# An antibody Fv against a Knr4/Smi1-like protein

We start with an antibody Fv that sits across helices, strands and loops of its target, a bacterial Knr4/Smi1-like domain-containing protein.

The target: MIIQNEFNLYPSNMLPERFCYPEKYVRISNDTSLIPYIQPHNFHWWFENYGTEGAEVAYIFRNSILPDLNLIPFASNGEWEAYFDGNDVTGNSRVIVINLDNIENHEFFNSFEDWLELAIKDTW

The starting design: VH: QVQLQQSGPRLVRPSQTLSLTCAISGDSVNSAVAAWSWIRQSPSRGLEWLGRTYYFNEWINDYAVSVKSRITVNPDTSRNQFTLQLNSVTPEDTALYYCARNPLLSIGQYFKYWGQGTLVTVSS VL: QSALTQPASVSGSPGQSITISCTGTSSDVVNLDYVTWYQQHPDKAPKVLLYYKGRRYSGVSSRFSGSKSGNTASLTISGLQAEDQADYHCSSDLNFSEWVFGGGTKLTVL

This is the structural model for those sequences.
């Protein structure tokens, strides 16, 4: 599997005023080798990379499903999209994962780390 | 599971309008995260994307330049389907027509769900 | 306006590797990072193989890989098998509002 080396975060003027990205997510954005993965599993998620066409599309459509949460897209895996809760003020947002082939089904994780733990096990 | 079921006539005379219908199950035509496309395939031109419809604040249509003057794609929320109308057909419009769904998403606006295909012959 | 160009046919023997090219006119028109590859067996709709930057779709064999160089994206199939005999299509979207497909490549496994 091809792994990103680094990616750009959305700039602060595109984020809700009091929102801060989780610290580990920021560190990973500068060095994706920090992602611990467990063989034989591969890391299938692709992190949104600001400045690309894809990150722009994800941003435009970010609030189509759960608008009250002011979602911030951060990763995708095929039909699955992962978002931070833009209303977070703690600095370690919960994560919402949505299947865009069945939008009525979505999952919540208490933190980026909780989501990452399952993502490295290839559970999606 | 998203499924797409096509219907419509298989023989159309030159200068008439080609009309096909695609019924959707497992999703809604007004989904906030999907677009609904028509794609055709012929031995001489291969696969050709023709156009799509989707809902984002309003119904939006995008059409391929090659058919833009002749094509209309319409949603029907009451029947959960969408239609293709291609006006003024010629024998060059003879092709296998597919409807397809693409997600309105970041890194892979690919067509995973396709209808069964309808071979339309344009002939006297 | 130029589209994506593919060779009409390629062939190989079982166990060999083959490469199918998909050449665009320029990165200003087609962004090769967004090239999607499809496999199509007779009488069936295309199935996604690779998407964004050559990532394999879920369940696709690691024998399928993608790359790009200059203005050409490439699909490589290693360890050819009889079931790989199919048509292969590349596509890219234009500003997320229009799609273009290559002409398709028929792969024959000898």
């Amino acid at each position: 599997m091809i792994i990103q080396n680094e990616f750009n975060l959305y700039p602060s003027n595109m984020l809700p005023e009091r929102f801060c990205y989780p610290e580990k997510y920021v560190r990973i954005s500068n060095d994706t080798s920090l992602i611990p993965y467990i063989q034989p599993h591969n890391f299938h998620w692709w992190f949104e990379n600001y400045g690309t066409e894809g990150a722009e599309v994800a941003y435009i459509f970010r609030n189509s499903i759960l608008p009250d949460l002011n979602l911030i897209p951060f990763a995708s895996n095929g039909e699955w999209e992962a978002y931070f809760d833009g209303n977070d003020v703690t600095g370690n947002s919960r994560v919402i994962v949505i299947n865009l082939d069945n939008i009525e089904n979505h999952e919540f994780f208490n933190s980026f780390e909780d989501w990452l733990e399952l993502a490295i096990k290839d559970t999606w | 599971q998203v499924q797409l079921q096509q219907s419509g006539p298989r023989l159309v005379r030159p200068s008439q309008t080609l009309s096909l219908t695609c019924a959707i199950s497992g999703d809604s035509v007004n989904s906030a995260v999907a677009a609904w496309s028509w794609i055709r395939q012929s031995p001489s031109r291969g696969l050709e994307w023709l156009g799509r419809t989707y809902y984002f604040n309003e119904w939006i249509n995008d059409y391929a330049v090659s058919v833009k003057s002749r094509i209309t794609v319409n949603p029907d929320t009451s029947r959960n389907q969408f239609t293709l109308q291609l006006n003024s057909v010629t024998p060059e419009d003879t092709a296998l027509y597919y409807c397809a769904r693409n997600p309105l998403l970041s890194i892979g606006q690919y067509f995973k769900y396709w209808g069964q295909g309808t071979l339309v012959t344009v002939s006297s | 306006q130029s589209a994506l160009t593919q060779p009409a046919s390629v062939s190989g023997s079982p166990g060999q590797s083959i490469t199918i090219s998909c050449t665009g006119t320029s990165s200003d028109v087609v962004n090769l990072d967004y090239v999607t590859w499809y496999q199509q067996h007779p009488d069936k709709a295309p199935k996604v193989l690779l998407y964004y930057k050559g990532r394999r779709y879920s369940g696709v064999s690691s024998r399928f890989s993608g790359s790009k160089s200059g203005n050409t994206a490439s699909l490589t199939i290693s360890g050819l098998q009889a079931e790989d005999q199919a048509d292969y299509h590349c596509s890219s979207d234009l500003n997320f509002s229009e799609w273009v497909f290559g002409g398709g490549t028929k792969l024959t496994v000898l």

Every structure and change in binding here is computed, not measured. H: and L: mark the antibody's heavy and light chains, target residues have no prefix, and numbering is sequential along each chain.

H:Tyr54, H:Phe56 and H:Leu104 gather around Phe61, on a target helix. H:Arg101 and H:Lys112 pair with Asp101, while the light chain meets Trp46 and Glu53. We compare each mutant with the template, the best design so far.

## Glu53 and the patch around Ile65

Take L:asparagine 95 to serine, in CDR-L3, where the asparagine only grazes Glu53. The predicted result is a loss of binding relative to the template. Serine grazes Glu53 too, but elsewhere H:Ile107 comes off Trp46. The local contacts don't explain why.

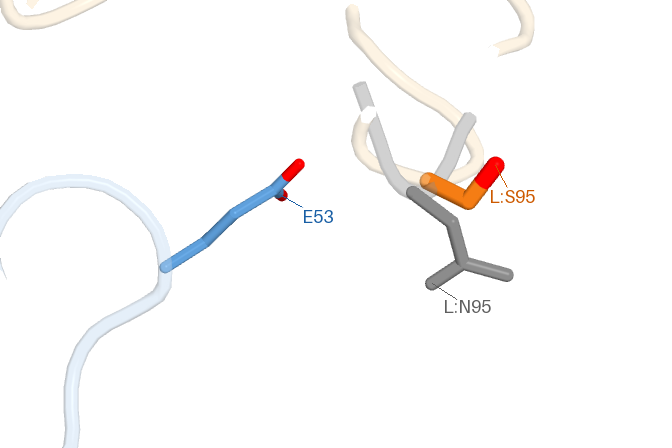
L:asparagine 95 to serine beside Glu53, with the old side chain gray, the new one orange and the target blue. Dashes in these pictures mark polar contacts in a single prediction; only those that persist from model to model count as bonds in the text.

Now H:valine 33 to serine, in CDR-H1. The valine nestles against Ile65, Leu100 and Ile103. Modelled engagement of the target wanes sharply, and no reliable pose emerges. A small polar side chain is probably a poor partner for this hydrophobic patch.

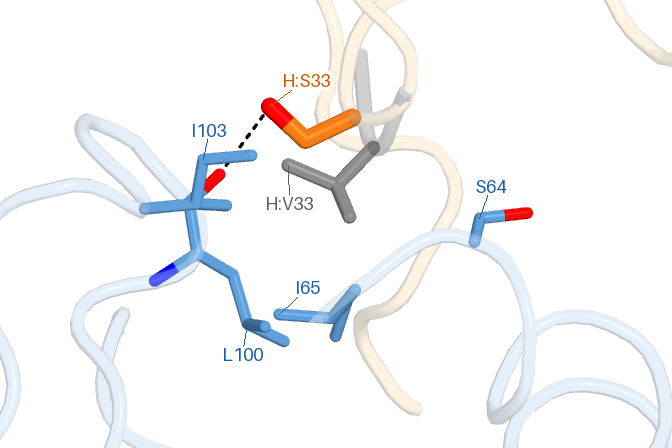
H:valine 33 to serine, among Ser64, Ile65, Leu100 and Ile103.

## CDR-H3, from Asp101 to Phe61

This mutant combines H:tyrosine 110 to glutamine with H:lysine 112 to histidine. The tyrosine brushes Gly78 and Glu79, and the lysine makes a salt bridge with Asp101. The binder's predicted hold loosens greatly, leaving its position uncertain. We might suspect the lost charge, but this pair alone cannot separate the two substitutions.

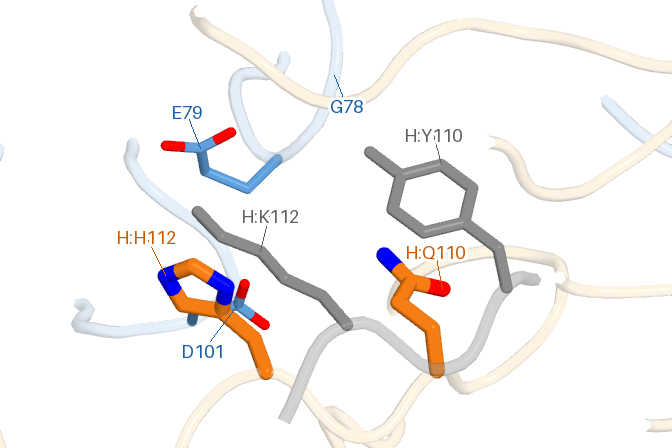
H:tyrosine 110 to glutamine and H:lysine 112 to histidine, with Gly78, Glu79 and Asp101.

Next, H:leucine 104 to proline with H:leucine 105 to phenylalanine. The first leucine rests on Phe61, the second on Glu81 and Leu100. Carrying both substitutions, the binder is expected to attach far less firmly, and we get no dependable structure. Proline may distort the backbone, or the new ring may crowd its neighbours.

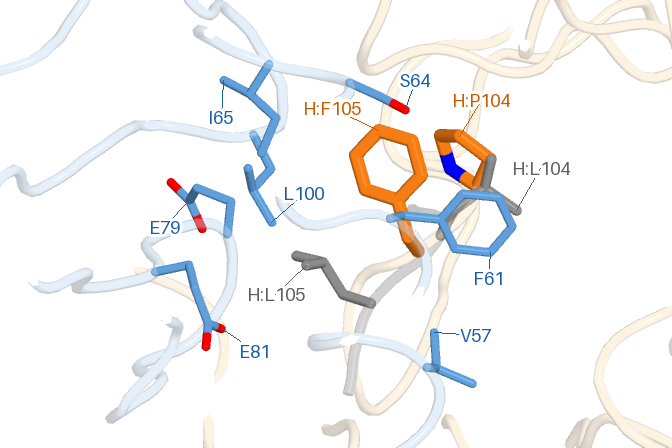
H:leucine 104 to proline and H:leucine 105 to phenylalanine, near Phe61, Glu81 and Leu100.

What about H:leucine 104 to histidine, again with H:leucine 105 to phenylalanine? The same contacts are at stake. The computed result is a large loss of binding, with no settled pose. So proline's rigidity cannot explain both mutants, which share the new phenylalanine and the removal of leucine from Phe61.

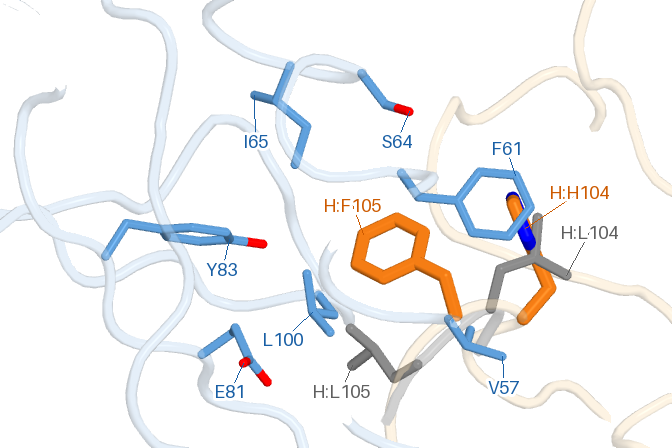
H:leucine 104 to histidine and H:leucine 105 to phenylalanine, near Phe61, Glu81, Tyr83 and Leu100.

Here is H:lysine 112 to histidine by itself, at the salt bridge with Asp101. Predicted engagement falls steeply, and the binder cannot be placed with confidence. This substitution is therefore enough for a large loss without touching H:Tyr110. Histidine, shorter and mostly neutral, probably complements this acidic surface poorly.

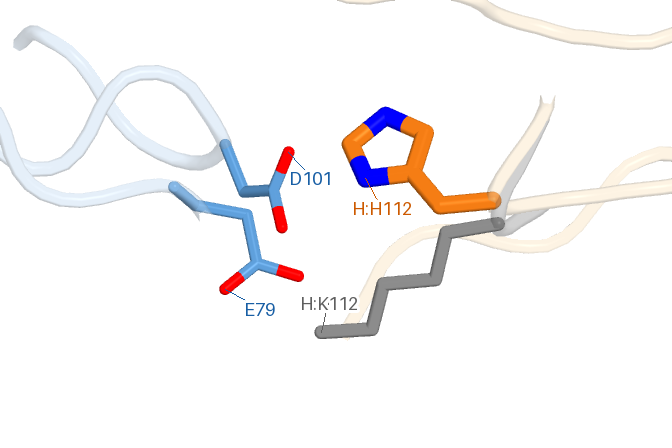
H:lysine 112 to histidine, laid onto the template's pose beside Glu79 and Asp101.

Now we pair H:leucine 105 to phenylalanine with H:isoleucine 107 to serine. The leucine lies against Glu81 and Leu100, the isoleucine against Trp46. The modelled hold tightens, and this mutant becomes the template.

H:Phe105 contacts Glu79 and Leu100, and H:Ser107 hydrogen-bonds to the Gly78 backbone. Further hydrogen bonds join H:Ser106 to Glu81, H:Tyr110 to Asp101 and L:Arg55 to Asn77. Meanwhile, Leu100 loses its packing with H:Val33 and its backbone bond to H:Arg101. The H:Lys112 salt bridge goes too, so that lysine's charge may matter more than one particular pairing. We cannot credit either substitution alone, but phenylalanine can be accommodated, which points toward H:Leu104 as the sensitive residue in the earlier pairs.

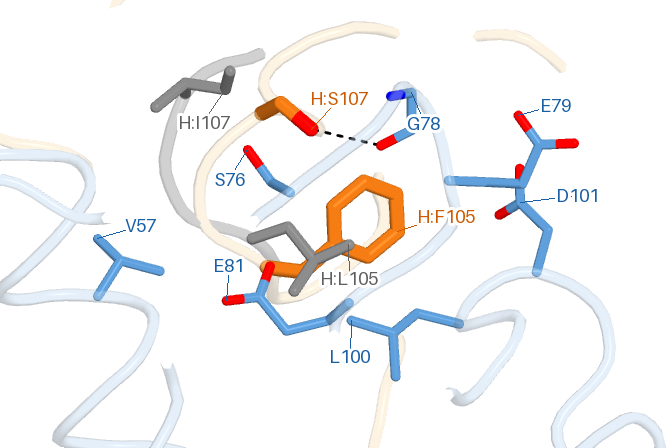
H:leucine 105 to phenylalanine and H:isoleucine 107 to serine, with Gly78, Glu79, Glu81 and Leu100.

Between those positions comes H:serine 106 to glycine. The serine hydrogen-bonds to Glu48 and Glu81 and leans on Gly54. Carrying glycine, the binder is predicted to attach more firmly, and we keep the substitution.

H:Gly106 only skims Ser76 and Glu81, but the pose shifts. H:Val33 and H:Arg101 recover their contacts with Leu100, and H:Phe105 trades Glu79 for Val57. Hydrogen bonds from the H:Ala32 backbone to Ser64 and from H:Tyr110 to Asp101 disappear. Glycine's small size and flexibility may allow packing that outweighs the lost bonds.

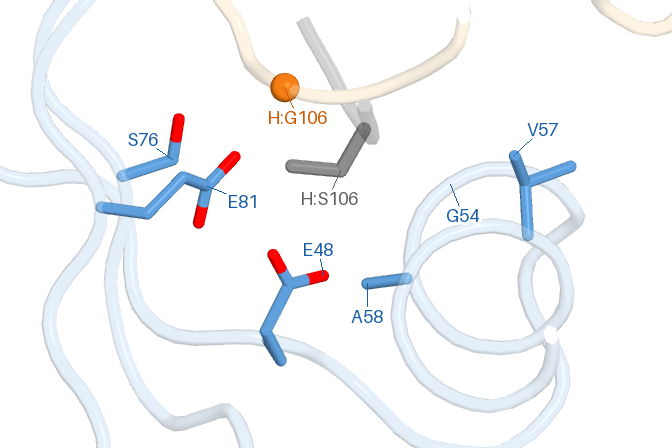
H:serine 106 to glycine, with Glu48, Gly54, Ser76 and Glu81.

## CDR-H1 and the light-chain loops

We return to CDR-H1 for H:valine 33 to tryptophan, with the valine against Ile65, Leu100 and Ile103. The prediction is a large loss of binding relative to the template, without a trustworthy pose. Tryptophan is probably too bulky. Taken with the serine mutant, this suggests that both size and hydrophobicity count here.

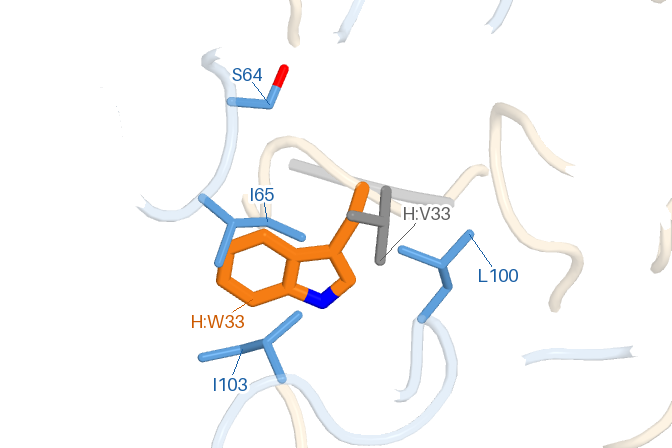
H:valine 33 to tryptophan, among Ser64, Ile65, Leu100 and Ile103.

Over in CDR-L1 we have L:valine 29 to asparagine. The valine makes no lasting contact with the target. Computed engagement persists about unchanged, and the template stays as it is. Asparagine finds no regular partner either, which probably explains the indifference.

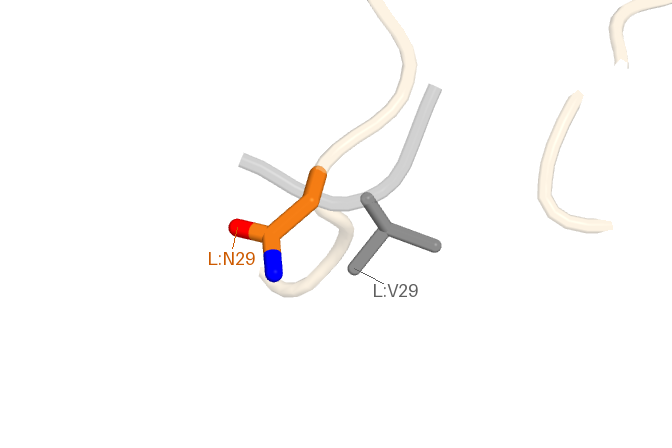
L:valine 29 to asparagine, with no target residue near enough to draw.

Then L:aspartate 93 to leucine, in CDR-L3. The aspartate lies near Glu53 in the starting design, but has no consistent target contact in the template. With leucine, the predicted hold tightens, giving us a new template.

Leucine has no consistent contact either. Elsewhere, the L:Phe96 backbone gains a hydrogen bond to Glu53 and H:Tyr113 gains one to Asp101, while H:Phe105 leaves Ala58. Removing a negative charge may ease repulsion from Glu53.

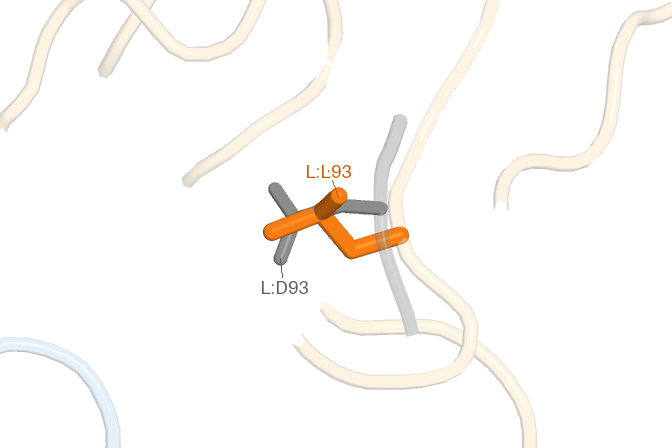
L:aspartate 93 to leucine, with no target residue within drawing range.

## Around Leu100 and Phe61

Consider H:arginine 101 to isoleucine, in CDR-H3. The arginine forms a salt bridge with Asp101 and a hydrogen bond to the Leu100 backbone. This mutant is expected to attach far less firmly, and its placement is unresolved. An isoleucine side chain can make neither interaction, which is the likely reason.

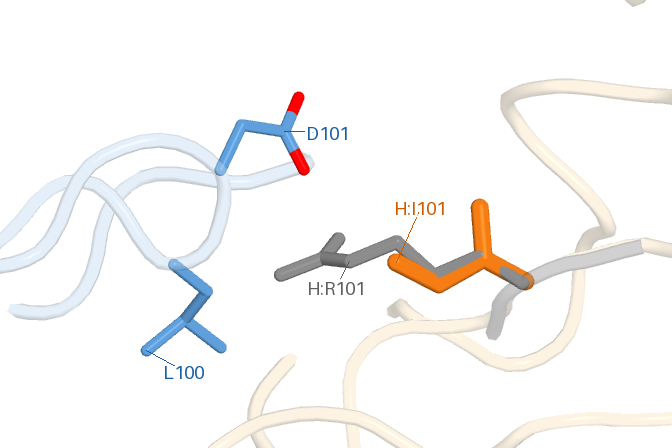
H:arginine 101 to isoleucine, laid onto the template's pose beside Leu100 and Asp101.

Now one substitution in each chain: H:proline 103 to leucine and L:tyrosine 57 to phenylalanine. The proline just reaches Leu100. The tyrosine, in CDR-L2, bonds to Glu79 in the starting design but has no stable partner in the template. The computed result is a gain in binding, and both substitutions go forward.

H:Leu103 lies against Glu79 and Leu100, while L:Phe57 makes no sustained contact. Fuller packing by leucine is a plausible explanation, though neither substitution is tested alone.

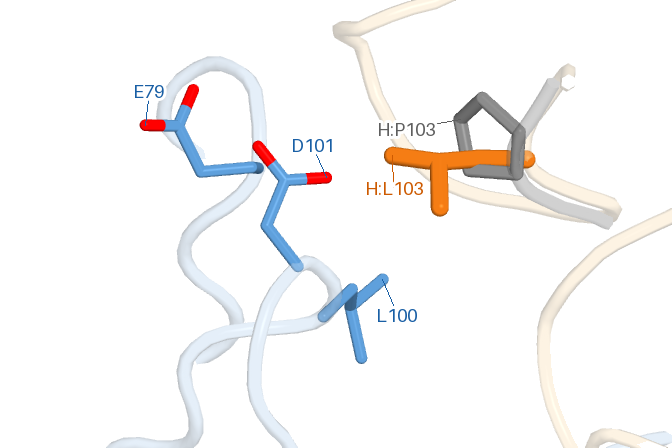
H:proline 103 to leucine, with Glu79, Leu100 and Asp101.

Next comes H:phenylalanine 56 to aspartate with H:glycine 106 to arginine. The phenylalanine, in CDR-H2, covers Ile60 and Phe61, and the glycine lightly touches Ser76 and Glu81. Predicted engagement wanes drastically, and no convincing pose remains. Aspartate may suit the hydrophobic helix face badly, and arginine may lack room despite the nearby acids. Either could be responsible.

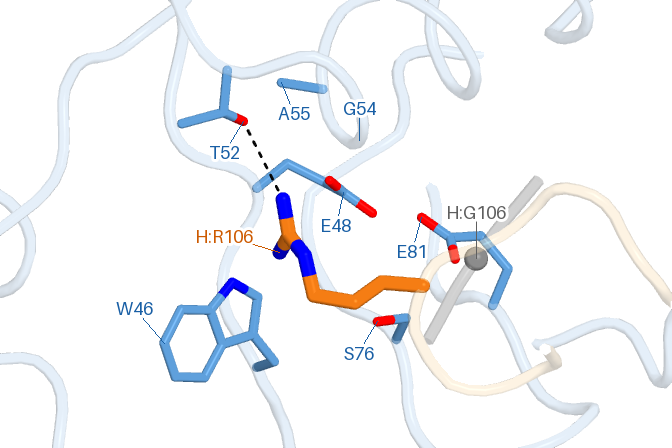
H:glycine 106 to arginine, with Trp46, Glu48, Gly54, Ser76 and Glu81.

Take H:leucine 104 to phenylalanine, where the leucine sits against Phe61. With this substitution, the modelled hold loosens greatly. The new ring still meets Phe61, so the contacts don't explain the loss. Perhaps this spot needs leucine's branched shape, which would also fit the proline and histidine mutants.

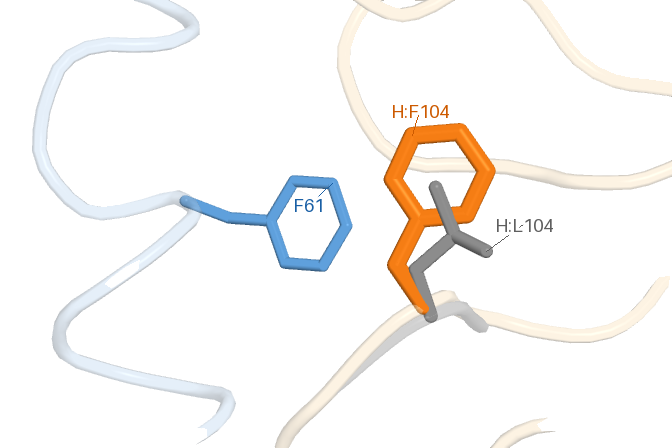
H:leucine 104 to phenylalanine, beside Phe61.

## The whole interface

The best design carries H:proline 103 to leucine, H:leucine 105 to phenylalanine, H:serine 106 to glycine, H:isoleucine 107 to serine, L:tyrosine 57 to phenylalanine and L:aspartate 93 to leucine. Its predicted binding is far better than the starting design's, and its interface is modelled with confidence.

Its sequence: VH: QVQLQQSGPRLVRPSQTLSLTCAISGDSVNSAVAAWSWIRQSPSRGLEWLGRTYYFNEWINDYAVSVKSRITVNPDTSRNQFTLQLNSVTPEDTALYYCARNLLFGSGQYFKYWGQGTLVTVSS VL: QSALTQPASVSGSPGQSITISCTGTSSDVVNLDYVTWYQQHPDKAPKVLLYYKGRRFSGVSSRFSGSKSGNTASLTISGLQAEDQADYHCSSLLNFSEWVFGGGTKLTVL

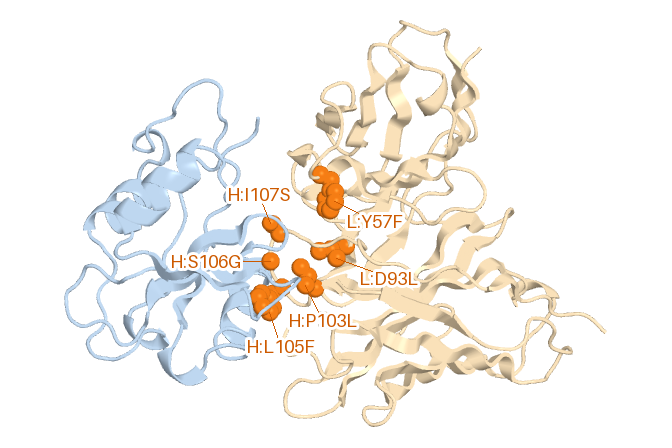
The final complex, with the target pale blue, the binder pale orange and side chains that differ from the start as orange spheres.

So what does this target want? The predictions favor hydrophobic side chains of closely matched size. That means compact H:Val33 against Ile65, Leu100 and Ile103, and H:Leu104 alongside H:Tyr54 and H:Phe56 around Phe61. In the best design, H:Leu103 also meets Leu100, and H:Phe105 spans Val57, Phe61 and Leu100.

They favor positive charge at H:Arg101 and H:Lys112, both paired with Asp101 and the lysine also with Glu79. They also favor small residues in the middle of CDR-H3, where H:Gly106 leads into H:Ser107 and H:Gly108 and their hydrogen bonds with the stretch from Ser76 to Gly78. The light chain supplies L:Tyr52 and L:Lys53 at Trp46, L:Arg55 at His44 and Asn77, and L:Phe96 at Glu53, though no mutant tests these positions.

The predictions argue against a polar or bulky replacement for H:Val33, against exchanging H:Leu104 even for a hydrophobic ring, against removing either positive charge facing Asp101, and against an acidic side chain near Glu53.